User: The target is phosphoribosylglycinamide formyltransferase from Actinomycetota: MPHPIMFDDDDPYLIRVREIALALPEATEVVAHGRPTFRCGKMFANYGGGEKGTKVRHDQSILFIPDDSERQALEEDSRFFVPAYLGAYGWLGLLLDDATDWTEVAELLDASYRQIAPKRAIAELDTR

The starting antibody Fv is: VH: QVQLQQSGPELVRPGASVKMSCKASGYTFTSYVMHWVKQRPGQALEWIGMINPLSGEETLNQKFRGKATLNVDKSSNTAYMQLSSLTSEDSAVYYCARGMFDLDYWGQGTTLTVSS VL: DIQMTQSPASLSASVGETVTITCRASENGGYGITWYQQKQGKSPQLLVYNNKPADEGVPSRFSGSGSGTQFSLKINSLQPEDFGGYFCQHHYYLQITFGGGTKLEVK

Folding the sequences together gives this model.
Amino acid sequence: MPHPIMFDDDDPYLIRVREIALALPEATEVVAHGRPTFRCGKMFANYGGGEKGTKVRHDQSILFIPDDSERQALEEDSRFFVPAYLGAYGWLGLLLDDATDWTEVAELLDASYRQIAPKRAIAELDTR
Amino acid sequence: QVQLQQSGPELVRPGASVKMSCKASGYTFTSYVMHWVKQRPGQALEWIGMINPLSGEETLNQKFRGKATLNVDKSSNTAYMQLSSLTSEDSAVYYCARGMFDLDYWGQGTTLTVSS
Amino acid sequence: DIQMTQSPASLSASVGETVTITCRASENGGYGITWYQQKQGKSPQLLVYNNKPADEGVPSRFSGSGSGTQFSLKINSLQPEDFGGYFCQHHYYLQITFGGGTKLEVK
Repeated sequence: MPHPIMFDDDDPYLIRVREIALALPEATEVVAHGRPTFRCGKMFANYGGGEKGTKVRHDQSILFIPDDSERQALEEDSRFFVPAYLGAYGWLGLLLDDATDWTEVAELLDASYRQIAPKRAIAELDTR
Repeated sequence: QVQLQQSGPELVRPGASVKMSCKASGYTFTSYVMHWVKQRPGQALEWIGMINPLSGEETLNQKFRGKATLNVDKSSNTAYMQLSSLTSEDSAVYYCARGMFDLDYWGQGTTLTVSS
Repeated sequence: DIQMTQSPASLSASVGETVTITCRASENGGYGITWYQQKQGKSPQLLVYNNKPADEGVPSRFSGSGSGTQFSLKINSLQPEDFGGYFCQHHYYLQITFGGGTKLEVK
């Protein structure tokens, strides 16, 4: 059964996320569970997610794989949340709004990508 | 050089408990979820559950609630599974494996024999 | 809970033949499917993820196909080392389910 679509292609935050995520080598977008997912074979980011332990949806957010050394600090920052499902695998979410630091978003997505991408793709990224 | 080294075979009586281990090396232990999988002789693989080694949070297959308990020791890079109230149905090989959608490294398995 | 139906349960083939193994899921997981090879007495080994060999060590004669709820593993030009067990794996939210397995035997 198809999931209901939970994003709008005209969402300005999604447009910015797509620009950042799809610029990474070999990155692709696949809609799963009604939300955009970004992959280099393996998934490194999602646009939107539910909050763990509640019925709250954060349709304007990014889900990503945090660096272990930063996890505690990010969990204490109110802009971040633990997503349903992917949170069990150690993913975090970042709420997006008018105050969003898009350099920070790019850094989070780059780091998440580097955790799953093949060495050849990371090498291409490093030459840019 | 990723390696998951499991503890040796166990022979136990019905009603007892057993604790088996899975020691990880060659990667950052806390960066990957650890799974446990059961395989009875000649049968399919059965997912028991998983544990996030960073947070310690376990997620169990409902079938194994009350049967299996998962733990980690971050200082020794070791995951543990305890099985309780053993019956002959628990006789199987038990694997640990790391990953998310693709379980890319597996331990060698621990054989459990429950015999009266 | 998700049901996985893997077929055939056993398959006899000769070296050089091409074989196909199928898996059907009762629900669309959205993340594709994973295939493992398991030699007798050994642990499973990751073979194919998202229809492609999982790493450089997996021969290109292994490939996957399908999406949604229907998936296949194809082994082109069987080699002697390819005989053994094969399992699919589906991931639906926090539920991991394996197919019943296929025993590939030399004819």

All structures and outcomes here are computed by comparing predicted interfaces, not measured.

Numbering each chain sequentially and leaving target residues unprefixed, what do H:Y32N, H:L54Y and L:K52Y do?

Model: Predicted binding is stronger, and all three carry forward into the best design so far. In CDR-L2, L:Tyr52 rests against Gly41, where the lysine had no lasting contact, so a ring may suit this loop better. H:Tyr54 in CDR-H2 lies against Arg71 as the leucine did, and neither residue at H:32 steadily touches the target. No single substitution can take the credit.

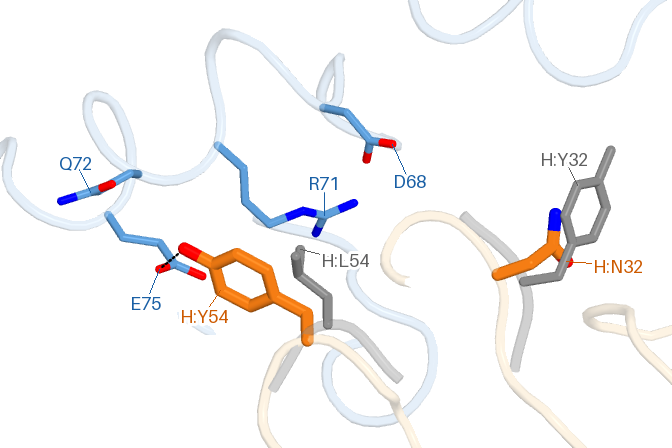
H:L54Y and H:Y32N, with old side chains gray, new ones orange, and target Asp68, Arg71, Gln72 and Glu75 blue. Each close-up shows one of several predicted models, with close polar atoms joined by dashes; the discussion ignores those that don't recur across predictions.

User: What about adding H:T59M, H:F101L and H:D102E?

Model: This mutant ranks better and becomes the best design so far. In CDR-H3, H:Leu101 keeps the phenylalanine's contacts with Met43 and Tyr89 but not Leu86. H:Glu102 lies against Lys42 without the aspartate's salt bridge, and H:Met59 loses a faint touch on Ala88. Elsewhere, L:Tyr52 gains hydrogen bonds to Glu26 and Arg120, so the benefit may be indirect.

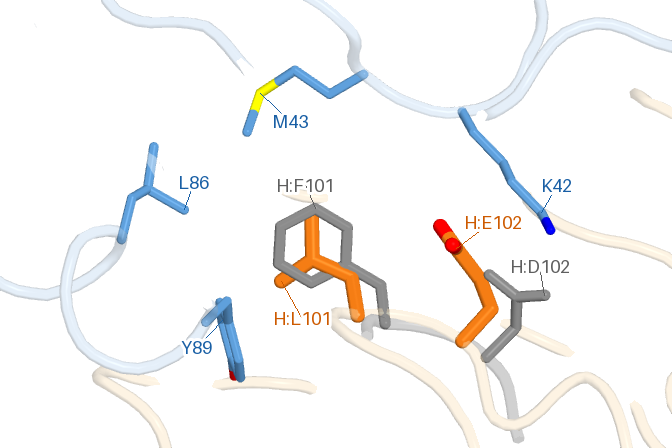
H:F101L and H:D102E with target Lys42, Met43, Leu86 and Tyr89.

User: And H:L101F, L:G32D and L:H91T?

Model: The mutant is predicted to bind worse than the best design so far. H:Phe101 regains Leu86, and L:Asp32 forms a salt bridge with Arg39. However, L:His91 in CDR-L3 both packed against and hydrogen-bonded to Tyr89, which threonine hardly reaches. That loss may outweigh the gains.

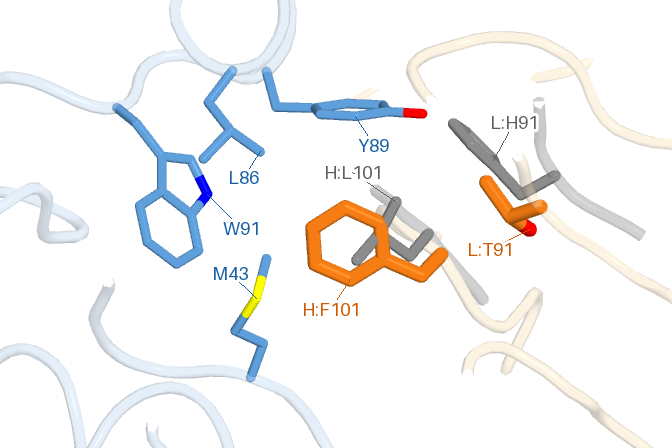
H:L101F and L:H91T with target Met43, Leu86, Tyr89 and Trp91.

User: How do H:T28K, H:V33Y and H:M100I fare?

Model: They rank far worse. Previously H:Thr28 touched Asp68, H:Val33 touched Tyr89, and H:Met100 met both Ile65 and Tyr89. A bulky ring and a branched side chain might crowd Tyr89, but the mutant cannot be placed reliably, so its contacts are unknown.

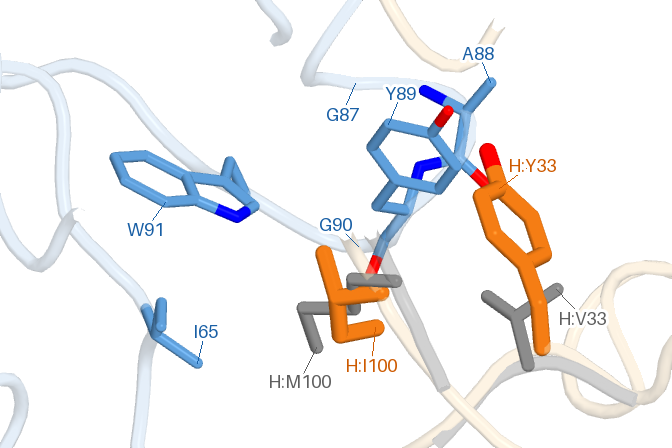
H:M100I and H:V33Y laid onto the earlier design's pose, with target Ile65, Tyr89 and Trp91.

User: What if H:L101F and L:G32D come with L:Y93G?

Model: Predicted binding is weaker. The Leu86 contact and Arg39 salt bridge appear again, but glycine removes a CDR-L3 ring that lay against His33 and Tyr85 and hydrogen-bonded to His3. That is a plausible cost, though the other two substitutions could also contribute.

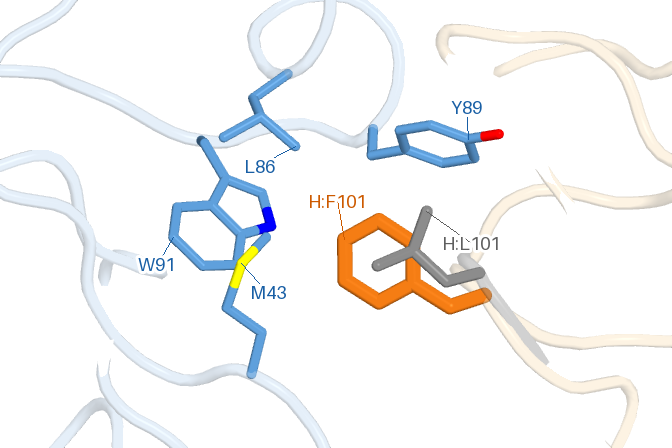
H:L101F with target Met43, Leu86, Tyr89 and Trp91.

User: What happens with H:T30D, H:M100V and L:Y93I?

Model: This is a far poorer predicted binder. H:Asp30 in CDR-H1 loses threonine's hydrogen bond to Asp68, perhaps because the two acids repel. The shorter H:Val100 keeps Tyr89 but not Ile65. L:Ile93 still covers His33 and Tyr85, yet has no hydroxyl to offer His3.

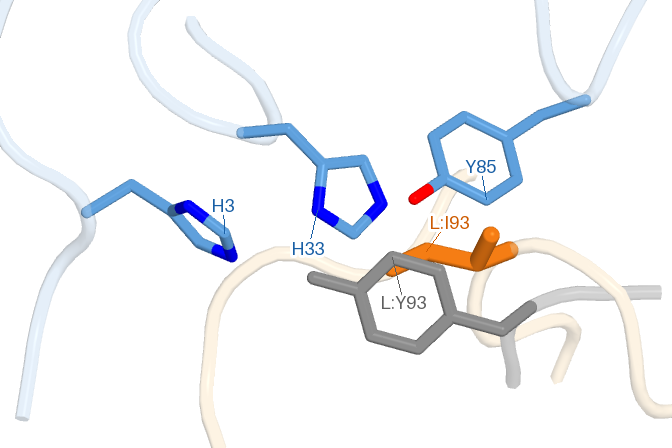
L:Y93I with target His3, His33 and Tyr85.

User: And H:S31Y, H:E57W and H:M100W?

Model: Predicted binding is much weaker. Large aromatics replace a serine beside Asp68, a glutamate salt-bridged to target Lys52, and the methionine against Ile65 and Tyr89. Crowding and the lost charge are possible causes, but there is no trustworthy model of this complex to confirm them.

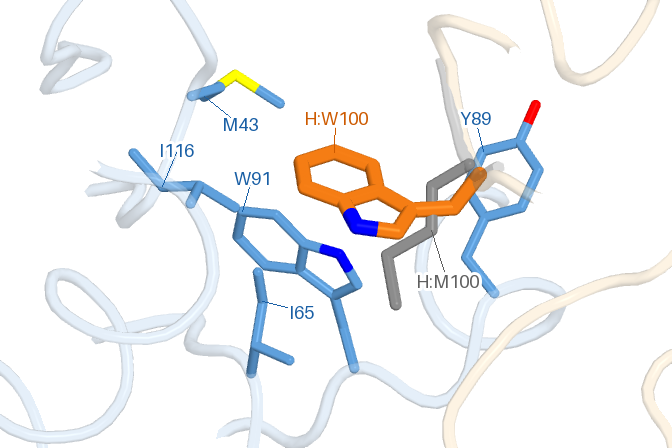
H:M100W laid onto the earlier design's pose, with target Met43, Ile65, Tyr89 and Trp91.

User: How about H:L101Q, L:Y49F and L:L94F?

Model: The mutant ranks worse. H:Gln101 gives up leucine's contact with Tyr89, instead touching Lys42 and hydrogen-bonding to the Met43 backbone. L:Phe94 loses Ala88 but bonds to Tyr89 through its own backbone, while framework L:Phe49 keeps Gly41 and Lys42. Elsewhere, H:Thr30 and H:Ser31 release Asp68 and H:Met100 leaves Ile65, suggesting that the heavy chain sits less well.

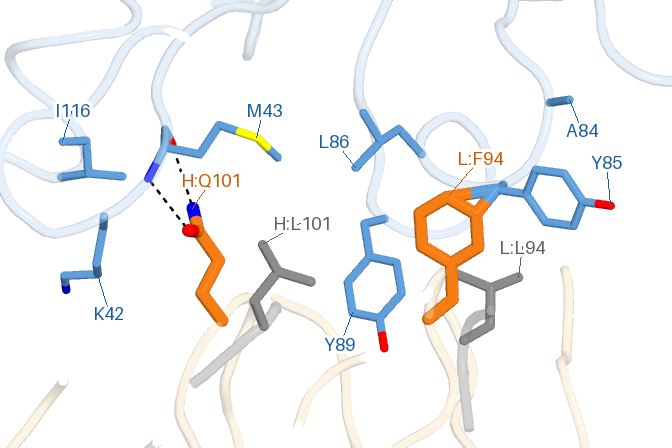
L:L94F and H:L101Q with target Lys42, Met43, Tyr85 and Tyr89.

User: What do H:S31N, H:N52S and L:Y93N do?

Model: The mutant is predicted to bind far worse. H:Asn31 adds hydrogen bonds to Arg71, Gln115 and the Asp68 backbone. But H:Ser52 loses asparagine's bond to the Ala88 backbone, and L:Asn93 only grazes Tyr85, leaving His3 and His33. The new polar contacts apparently cannot make up for these losses.

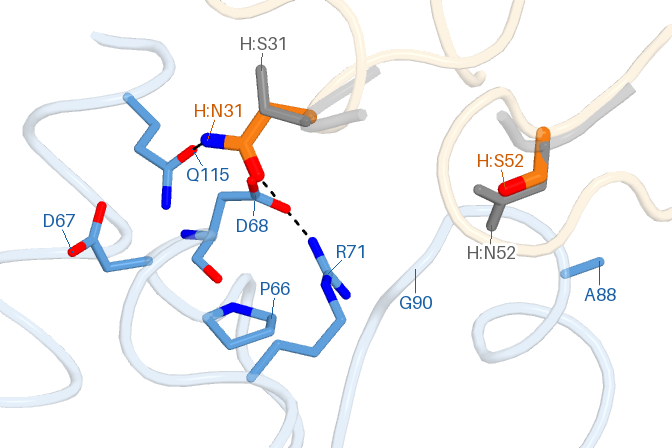
H:S31N and H:N52S with target Asp68, Arg71, Ala88 and Gln115.

User: And H:T30V, H:Y54R and H:E102T?

Model: These rank far worse. H:Val30 lacks the hydroxyl that bonded to Asp68. H:Arg54 forms a salt bridge with Asp68, but loses tyrosine's bond to Glu75 and brings positive charge close to Arg71. H:Thr102 scarcely reaches Lys42, and L:Tyr52 loses its bonds to Glu26 and Arg120, so the cost may be spread across both chains.

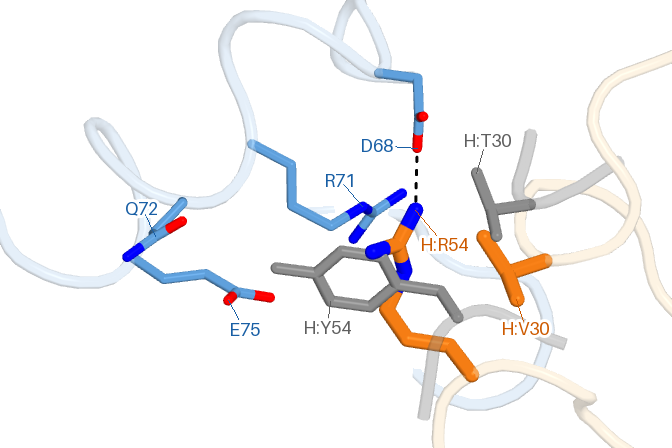
H:Y54R and H:T30V with target Asp68, Arg71, Gln72 and Glu75.

User: What comes of L:Y31W, L:N50R and L:Y52I?

Model: A much poorer predicted binder results. L:Trp31 in CDR-L1 keeps His33 and Met43, adding contact with Ala32 and a hydrogen bond to His33. L:Arg50 bonds to the Gly41 backbone but sits near Arg39, which may repel it. L:Ile52 merely brushes Gly41, whereas tyrosine lay against Cys40, Gly41 and Pro118 and bonded to Glu26 and Arg120.

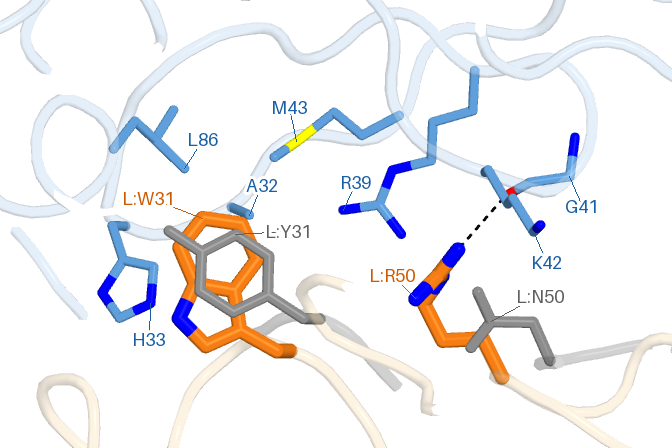
L:Y31W and L:N50R with target Ala32, His33, Arg39, Gly41 and Met43.

User: How do H:T30V, L:G30N and L:N50S compare?

Model: Predicted binding is weaker. L:Asn30 keeps glycine's backbone bond to Arg39 and also reaches Val31 and Ala32, while L:Ser50 loses only faint contacts. H:Val30 again drops the Asp68 hydrogen bond, but H:Ser31 gains one, so the contacts do not clearly explain this result.

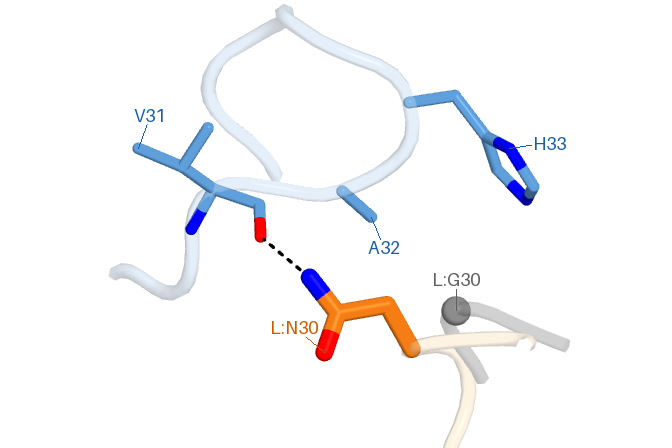
L:G30N with target Val31, Ala32 and His33.

User: What about H:M100T, H:L101T and L:L94M?

Model: This mutant ranks far worse. H:Thr100 keeps Tyr89 but loses Ile65, and H:Thr101 holds neither Met43 nor Tyr89. L:Met94 exchanges Ala88 for Leu86. Threonines in CDR-H3 are probably too short and polar for this hydrophobic patch.

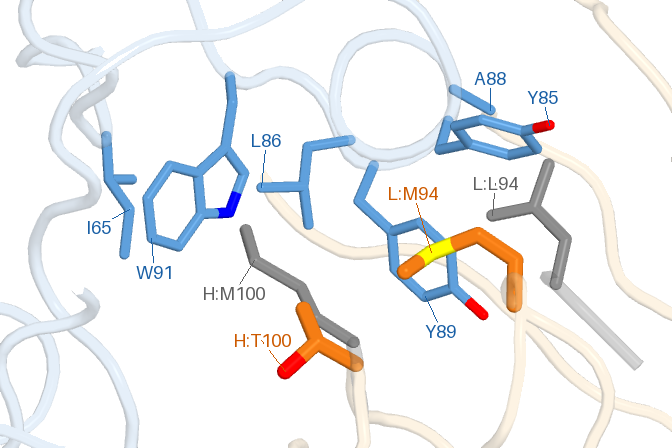
L:L94M and H:M100T with target Ile65, Tyr85, Leu86, Ala88 and Tyr89.

User: And H:E102I, L:Y49F and L:Y52E?

Model: Predicted binding is far weaker. The substitutions remove an acid beside Lys42, the hydroxyl of a ring resting on Gly41 and Lys42, and the tyrosine bonded to Glu26 and Arg120. L:Glu52 might also repel Glu26, but the modelled placement is too uncertain to show new contacts.

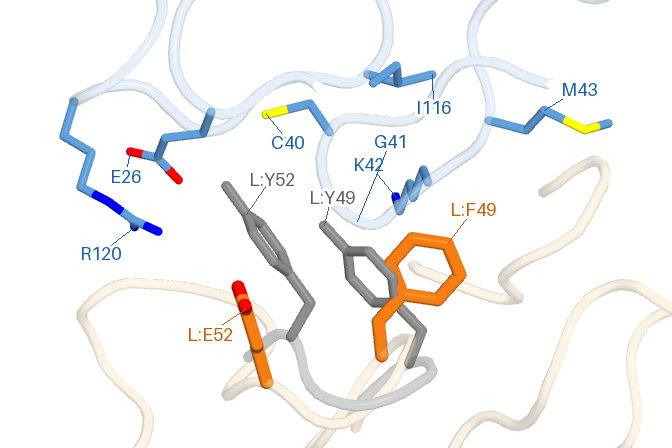
L:Y52E and L:Y49F laid onto the earlier design's pose, with target Glu26, Gly41, Lys42 and Arg120.

User: Which design is best overall?

Model: The second mutant, carrying H:Y32N, H:L54Y, H:T59M, H:F101L, H:D102E and L:K52Y. It ranks far better than the start, and its interface is predicted with confidence.

Its sequence is: VH: QVQLQQSGPELVRPGASVKMSCKASGYTFTSNVMHWVKQRPGQALEWIGMINPYSGEEMLNQKFRGKATLNVDKSSNTAYMQLSSLTSEDSAVYYCARGMLELDYWGQGTTLTVSS VL: DIQMTQSPASLSASVGETVTITCRASENGGYGITWYQQKQGKSPQLLVYNNYPADEGVPSRFSGSGSGTQFSLKINSLQPEDFGGYFCQHHYYLQITFGGGTKLEVK

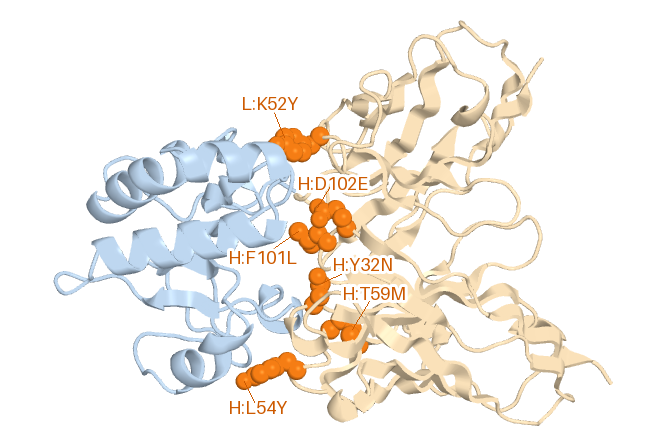
The whole final complex, with the target pale blue, the binder pale orange and side chains that differ from the start as orange spheres.

User: What does this target want from a binder?

Model: Substitutions come in groups here, so each preference is an inference. The predictions favor surrounding target Tyr89 with H:Val33, H:Met50, L:His91 and L:Leu94, together with a flexible methionine at H:100 that reaches Ile65 and a hydrophobic leucine at H:101 against Met43.

Around that center they favor tyrosines that both pack and hydrogen-bond: L:Tyr52 by Gly41, Glu26 and Arg120, L:Tyr93 by His3, His33 and Tyr85, and H:Tyr54 by Arg71 and Glu75. They also favor a hydroxyl at H:30 for Asp68, asparagine at H:52 for the Ala88 backbone, and acids facing the target's lysines, with H:Glu57 at Lys52 and H:Glu102 and H:Asp104 at Lys42.

They disfavor replacing H:Met100 with branched or bulky residues, making H:101 polar, placing like charges beside Arg39, Asp68 or Arg71, and giving up those three tyrosines, even when new polar contacts appear elsewhere.